Nanobody variants against the Veillonella UPF0102 protein HMPREF9282_01759

Target, UPF0102 protein HMPREF9282_01759 from Veillonella: MTNKELGNFGETKACEYLLHNEYEIIARNIRTRYGELDIIAKKEGVLIAVEVKTRRTGQFGLPCEAVTPLKQNHIRRSLEVYLAQYSNTEISIRFDVVEVYICNGTHHEIRHLKGCFC

Starting nanobody, numbered sequentially rather than by an antibody scheme: EVQLVESGGGLVQAGGSLRLFCAASGFTVSDGGIAWLRQAPGKRREWVATILADGSTTYADSVKDRFTISRDNAKNTVSLQMNSLKPEDTAIYFCARSQTDVWSGDPGLYDYWGQGTQVTVSS

Co-folded model of the target and the binder:
């Protein structure tokens, strides 16, 4: 599985996980001048920007450590651009990381870090 | 009536180049954003590049440094120069009028679409 195929697989599995856990998928692969937002989801009145990290089992690093301050800023600014399309500024927001660990071609594990950064 | 018509698609070998054109009528291409999107068989439509009214441009990471979007106000067209083509670039390419500063494969972000032009990159 190539790295591109790995990333596509991980994002698909993250969306399936979120749907199974009663999240509504609002948008995917949103582009702004600041970068890409992987998934925008909603649950119980909270709008959540979800960063997806796909890893092979045994890779080093923690999901929160992999989202650098620069990347956090890009995600935050991109969400601001996205929200500017709506007149309502009273939406609660949250930033999550969903980590997809690939065990083989069909096996995977999900780790969902809610509120990983602000 | 607003119309967008794509042209310039075809068959090209990997590493080759192709230039797509999007001819607009019923509006002026510099009045808003024009985007290129693409859809490979069995895949979701994905955003490729946008040129905004002020002439600024932005690109998907997968095509950055290989593709160039530009505008010809005299001909009322937008073009996409595609260099260093790869088999993964094989798709139907669409131009669309952008309504927002946010771009994705979501058709709801665009109010008018062309019919598309096929690009096939052989290895």
């Amino acid at each position: 599985m190539t790295n591109k195929e790995l990333g596509n697989f991980g994002e698909t599995k993250a969306c399936e996980y979120l749907l199974h856990n009663e999240y509504e998928i609002i948008a995917r692969n949103i582009r702004t001048r600041y970068g890409e937002l992987d998934i925008i989801a909603k649950k119980e009145g909270v709008l959540i920007a979800v960063e997806v990290k796909t890893r092979r089992t045994g890779q080093f690093g923690l999901p929160c450590e992999a989202v650098t301050p620069l990347k956090q800023n890009h995600i935050r600014r991109s969400l601001e651009v996205y929200l500017a399309q709506y007149s309502n500024t009273e939406i609660s927001i949250r930033f999550d990381v969903v980590e997809v660990y690939i065990c083989n071609g069909t096996h995977h594990e999900i780790r969902h870090l809610k509120g990983c950064f602000c | 009536e607003v119309q967008l018509v794509e042209s310039g698609g075809g068959l090209v070998q990997a590493g080759g180049s192709l230039r797509l054109f999007c001819a607009a009528s019923g509006f002026t291409v510099s009045d808003g954003g024009i985007a290129w999107l693409r859809q490979a068989p069995g895949k979701r439509r994905e955003w490729v590049a946008t040129i905004l009214a002020d002439g600024s441009t932005t690109y998907a990471d997968s095509v950055k440094d290989r593709f160039t979007i530009s505008r010809d106000n005299a001909k009322n067209t937008v073009s996409l120069q595609m260099n260093s083509l790869k088999p993964e670039d094989t798709a139907i390419y669409f131009c669309a009028r952008s309504q927002t500063d946010v771009w994705s494969g979501d058709p709801g972000l665009y109010d008018y679409w062309g019919q598309g032009t096929q690009v096939t990159v052989s290895s």

All structures and binding outcomes described here were computed, not measured.

1. The first candidate changed Trp103 to Arg and Asp106 to His, both in the binder's CDR3. Trp103 had made a backbone-to-backbone hydrogen bond with target Arg31 and rested against Arg31 and Thr32, while Asp106 had no consistent contact. The pair was far inferior by the score, so the starting design stayed the incumbent. No reliable binding pose emerged. Placing a positive charge beside target Arg31 may have been costly, but the two edits were not separated.

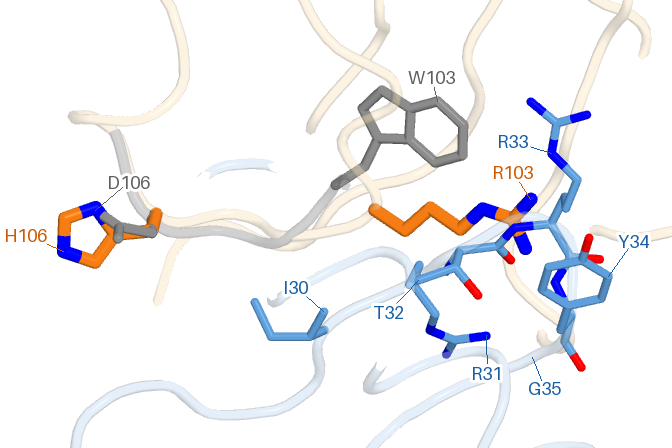
Trp103 to Arg and Asp106 to His, overlaid on the incumbent's pose, with old side chains in gray, new ones in orange and target Ile30 through Gly35 in blue. In every panel, a dashed line is a polar contact in that particular model; only those that persist from model to model count as bonds in the text.

2. Ser104 to Asp altered a CDR3 residue that had lain against target Ile30. This edit was expected to reduce affinity greatly. The binder could no longer be placed with confidence. A plausible reason is that a carboxylate pays heavily for shedding water next to a hydrophobic side chain, even with target arginines nearby.

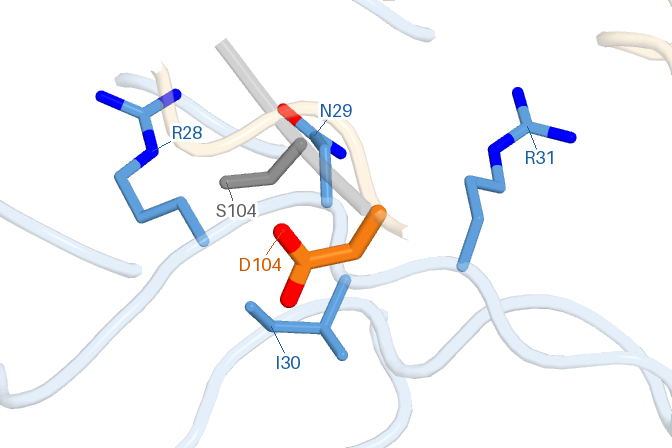
Ser104 to Asp, overlaid on the incumbent's pose beside target Arg28, Asn29, Ile30 and Arg31.

3. Trp103 to Leu exchanged the binder's indole, which had sat on target Arg31 and Thr32, for a smaller aliphatic group. By the score, the candidate was far inferior to the incumbent. It gave no dependable pose from which to read contacts. Since this edit stood alone, it suggested that hydrophobicity was not enough here, and that the broad, flat ring mattered.

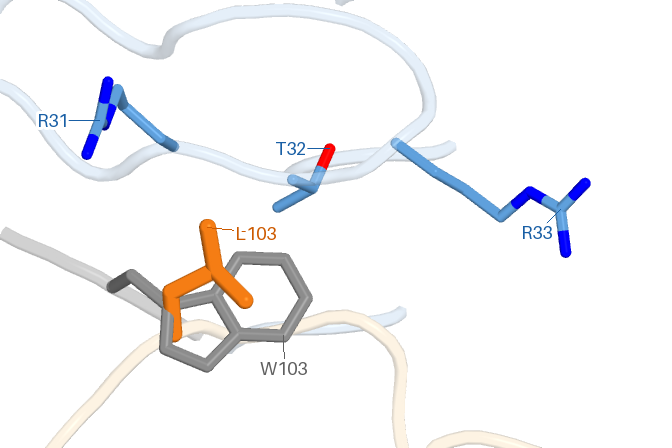
Trp103 to Leu, with target Arg31, Thr32 and Arg33.

4. This candidate combined Asp101 to Glu, Trp103 to Val and Ser104 to Ile in CDR3. Asp101 had only grazed target Arg31, Thr32, Arg33 and Val81, whereas Trp103 had covered Arg31 and Thr32 and Ser104 had met Ile30. A large reduction in affinity was expected. The modelled complex was uncertain. Glu preserved the charge at 101, so the lost indole seemed a likelier cause, although any of the edits could have contributed.

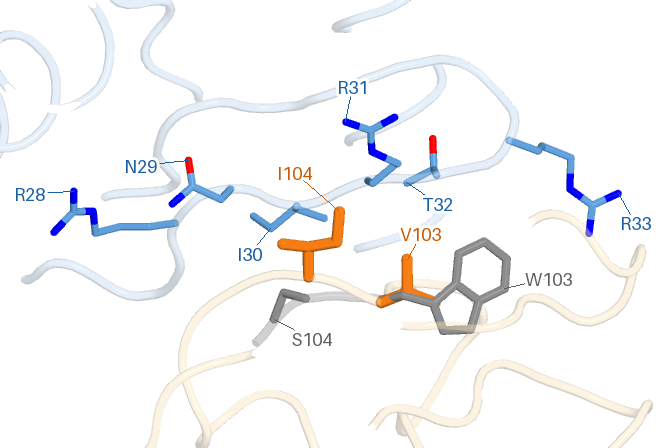
Trp103 to Val and Ser104 to Ile, along target Arg28 through Arg33.

5. Asp101 to His was tried alone, at the CDR3 position that had lightly brushed target Arg31 through Arg33 and Val81. It proved far inferior by the score. No convincing pose was found, and the faint original contacts did not explain so large an effect. The acid may have complemented the target's arginines or helped to shape the binder's loop.

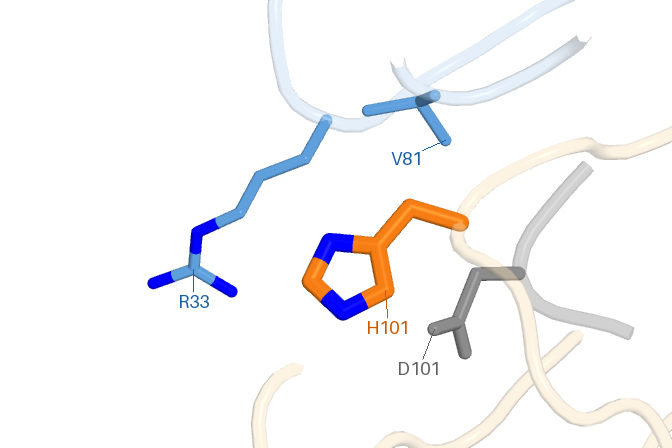
Asp101 to His, with target Arg33 and Val81.

6. Thr100 to Ser, Asp101 to Leu and Val102 to Thr changed adjacent CDR3 residues. Thr100 had leaned on target Gln85, Asp101 had made only glancing contact, and Val102 had nestled among target Ile30, Val81, Tyr82 and Gln85. Together the edits were expected to reduce affinity sharply. The binder's placement became unreliable. Putting a hydroxyl into a largely hydrophobic patch and removing the charge at 101 were both possible causes.

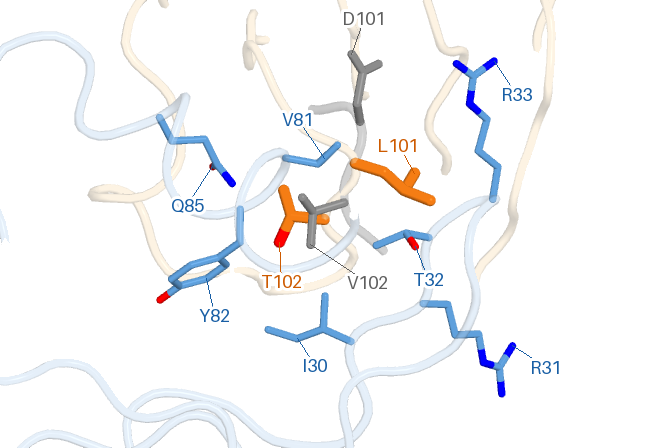
Val102 to Thr and Asp101 to Leu, with target Ile30 through Arg33, Val81, Tyr82 and Gln85.

7. Val102 to Leu came with Trp103 to Met. The binder's valine had spanned target Ile30 in the strand and Val81, Tyr82 and Gln85 in the helix, and its tryptophan had lain along Arg31 and Thr32. The candidate was inferior by the score, though less severely than the preceding ones. Its pose was still unresolved. Flexible Met may have partly substituted for the indole, but neither edit was tested alone.

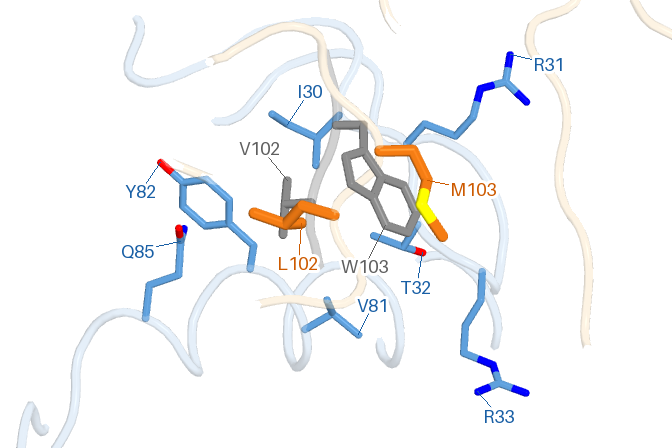
Val102 to Leu and Trp103 to Met, with target Ile30 through Arg33, Val81, Tyr82 and Gln85.

8. Trp103 to Ile put a beta-branched residue where the binder had paired with the backbone of target Arg31 and pressed on Arg31 and Thr32. A steep reduction in affinity was expected. No trustworthy complex resulted. As with Leu, a compact aliphatic group probably could not reproduce the indole's flat contact surface.

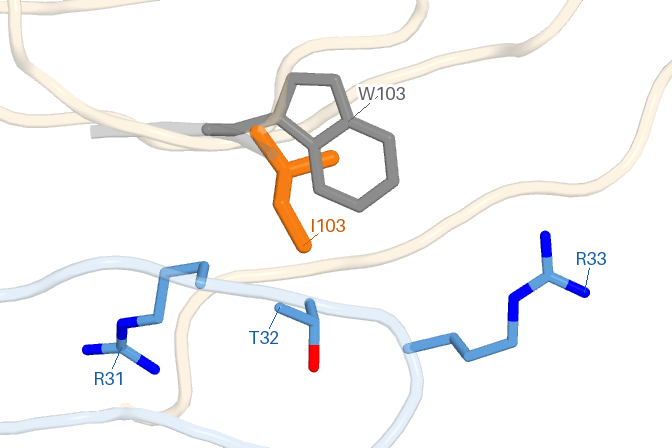
Trp103 to Ile, overlaid on the incumbent's pose beside target Arg31, Thr32 and Arg33.

9. Thr100 to His and Trp103 to Glu replaced the binder residues that had touched target Gln85 and the Arg31 to Thr32 stretch, respectively. The score placed this candidate far below the incumbent. Its binding geometry was uncertain. Any attraction between Glu and target Arg31 apparently failed to offset the missing ring, the bulkier residue at 100, or both.

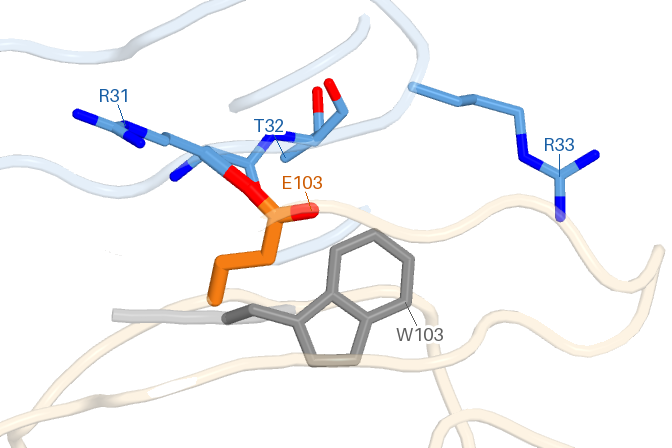
Trp103 to Glu, with target Arg31, Thr32 and Arg33.

10. Thr100 to Phe, Trp103 to Val and Ser104 to Tyr redistributed aromatic bulk along CDR3. Thr100 had contacted target Gln85, Trp103 had contacted Arg31 and Thr32, and Ser104 had contacted Ile30. The combination was far inferior by the score. The prediction did not settle on a pose. Rings elsewhere in the loop seemed unable to stand in for the tryptophan, and may have added crowding of their own.

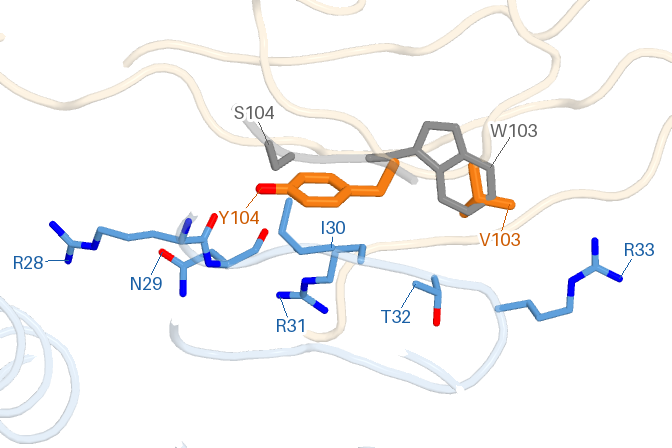
Trp103 to Val and Ser104 to Tyr, overlaid on the incumbent's pose along target Arg28 through Arg33.

11. Trp103 to Tyr was paired with Ser104 to Lys, at binder positions that together had lain along target Ile30, Arg31 and Thr32. These edits were expected to reduce affinity greatly. New contacts could not be assigned reliably. Tyr may have been too small a replacement, or Lys may have been repelled by target Arg28 and Arg31.

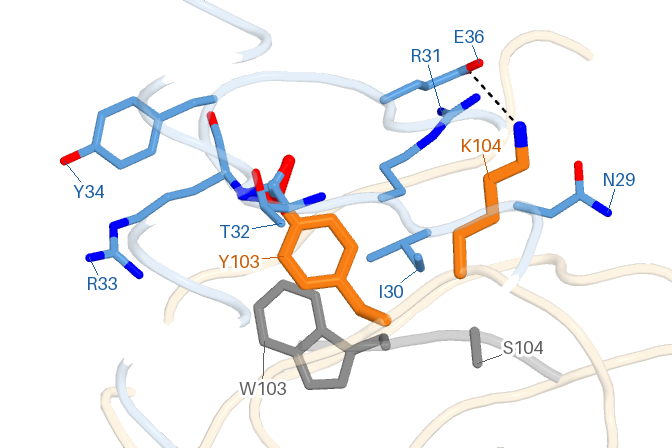
Trp103 to Tyr and Ser104 to Lys, with target Asn29 through Tyr34 and Glu36.

12. Asp101 to Ser placed a small, neutral side chain where the binder had skimmed target Arg31 through Arg33 and Val81. It was far inferior by the score, and the starting design remained the incumbent. No credible pose was obtained. Because small Ser and larger His both fared badly, loss of the carboxylate was a better explanation than size.

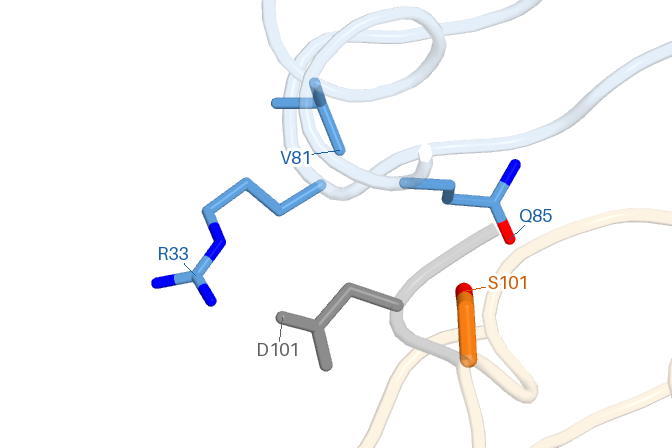
Asp101 to Ser, overlaid on the incumbent's pose with target Arg33, Val81 and Gln85.

13. Ala53 to Ser in CDR2 accompanied Thr100 to Asn in CDR3. Ala53 had made no consistent contact, and Thr100 had rested on target Gln85. This candidate was superior by the score and became the incumbent, carrying both edits forward. Asn100 kept the Gln85 contact and hydrogen-bonded to the backbone of target Val81, while Ser53 just reached target Arg33. Elsewhere, binder Asp54 and Asp101 formed salt bridges with Arg33, and Ser104 bonded to the backbone of target Asn29. Binder Trp47 lost contact with target Arg31, as did binder Val102 with target Tyr82. The added polar contacts probably outweighed the lost packing, though neither edit could be credited alone.

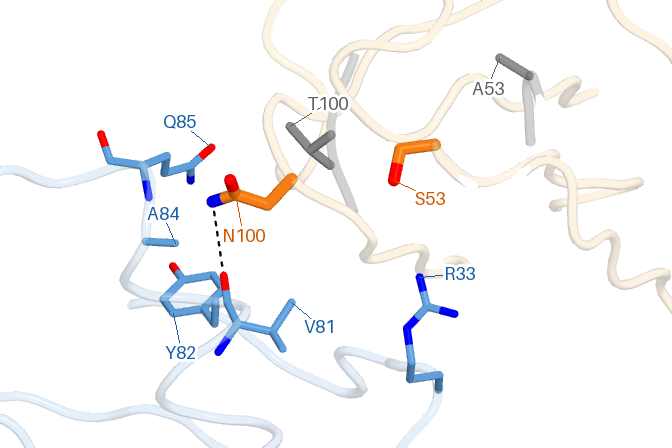
Thr100 to Asn and Ala53 to Ser, with target Arg33, Val81, Tyr82, Ala84 and Gln85.

14. Thr58 to Tyr changed a CDR2 residue that had no persistent contact with the target. The edit was expected to enhance affinity and was kept in the new incumbent. Tyr58 lay against target Arg33. Its longer side chain probably bridged a gap that Thr could not, and aromatic rings generally pair well with arginine's flat, positively charged end.

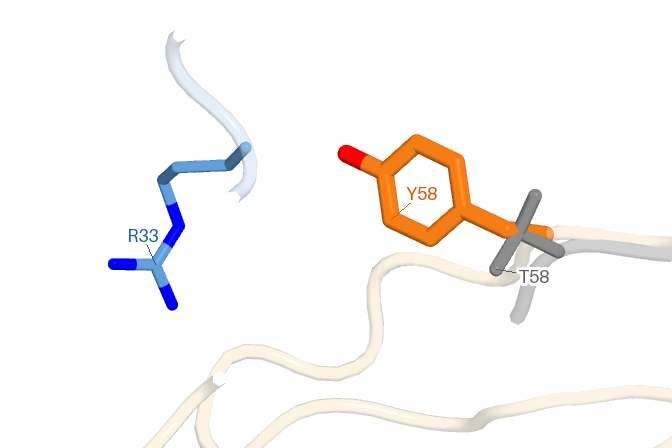
Thr58 to Tyr, with target Arg33.

15. Trp103 to His was made in this updated binder, where the tryptophan had still shared a backbone hydrogen bond with target Arg31 and covered Arg31 and Thr32. The result was far inferior by the score, and the incumbent stood. The pose became uncertain. A smaller, more polar ring apparently could not replace the indole, even in a design with added contacts to target Arg33.

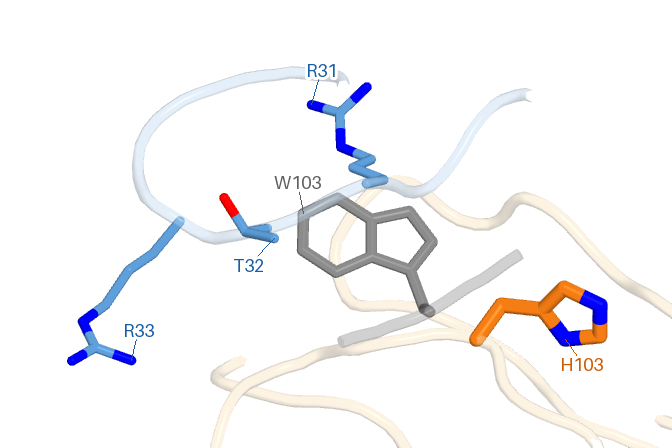
Trp103 to His, with target Arg31, Thr32 and Arg33.

16. This candidate combined Tyr58 to Arg, Asn100 to Thr and Ser104 to Asn. In the incumbent's model, Tyr58 had rested on target Arg33, Asn100 had bonded to the backbone of target Val81 and Tyr82, and Ser104 had only brushed target Arg28, Asn29 and Ile30. The set was expected to enhance affinity, and all three edits were kept. Asn104 hydrogen-bonded to the backbone of target Arg28 and Asn29. The restored Thr100 bonded to the Val81 backbone and sat against target Val81, Ala84 and Gln85, and binder Gln99 also met Gln85. Arg58 made only marginal contact with Arg33. A closer CDR3 fit plausibly outweighed the lost tyrosine contact, but the edits were not isolated.

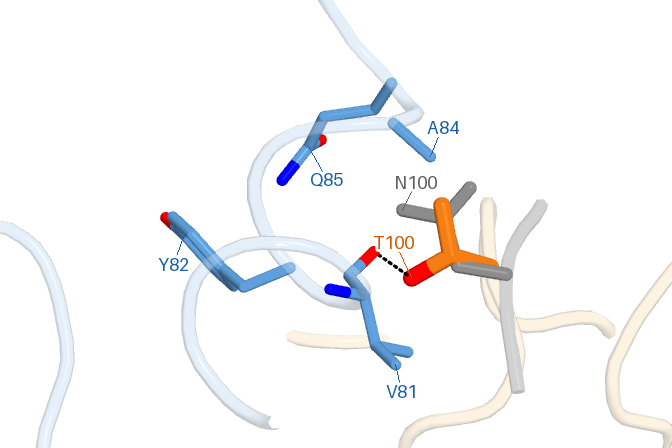
Asn100 to Thr, with target Val81, Tyr82, Ala84 and Gln85.

Candidate 16 was the best overall, far superior to the start by the score and with a confidently predicted interface. Its net edits were Ala53 to Ser, Thr58 to Arg and Ser104 to Asn.

Final sequence: EVQLVESGGGLVQAGGSLRLFCAASGFTVSDGGIAWLRQAPGKRREWVATILSDGSTRYADSVKDRFTISRDNAKNTVSLQMNSLKPEDTAIYFCARSQTDVWNGDPGLYDYWGQGTQVTVSS

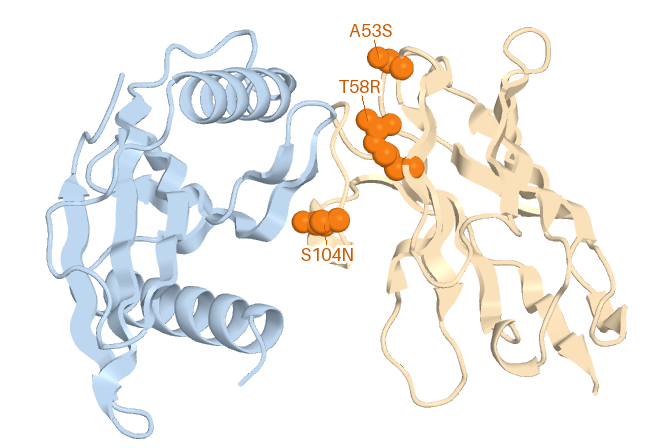
The whole final complex, with the target in pale blue, the binder in pale orange and the side chains that differ from the start as orange spheres.

The predictions favored a binder whose CDR3 engaged both the target strand from Arg28 to Thr32 and the helix around Val81 to Gln85. The clearest preference was for Trp at binder position 103, pairing with the Arg31 backbone and covering Arg31 and Thr32. Asp at 101 was also strongly preferred, and in the final model it joined binder Asp54 in salt bridges to target Arg33, with binder Leu52 packed alongside. On less direct evidence, the predictions favored a compact hydrophobic Val at 102 against target Ile30, and neutral polar residues able to bond to the target backbone: Thr or Asn at 100 and Asn at 104. Tyr at 58 helped on its own, although the best design did without it.

The predictions argued against Leu, Ile or His at 103, His or Ser at 101, and Asp at 104, each of which was very costly alone. Every combination that removed Trp103 also fell behind. The favored designs kept Asp101, Val102 and Trp103 intact and added contacts around them.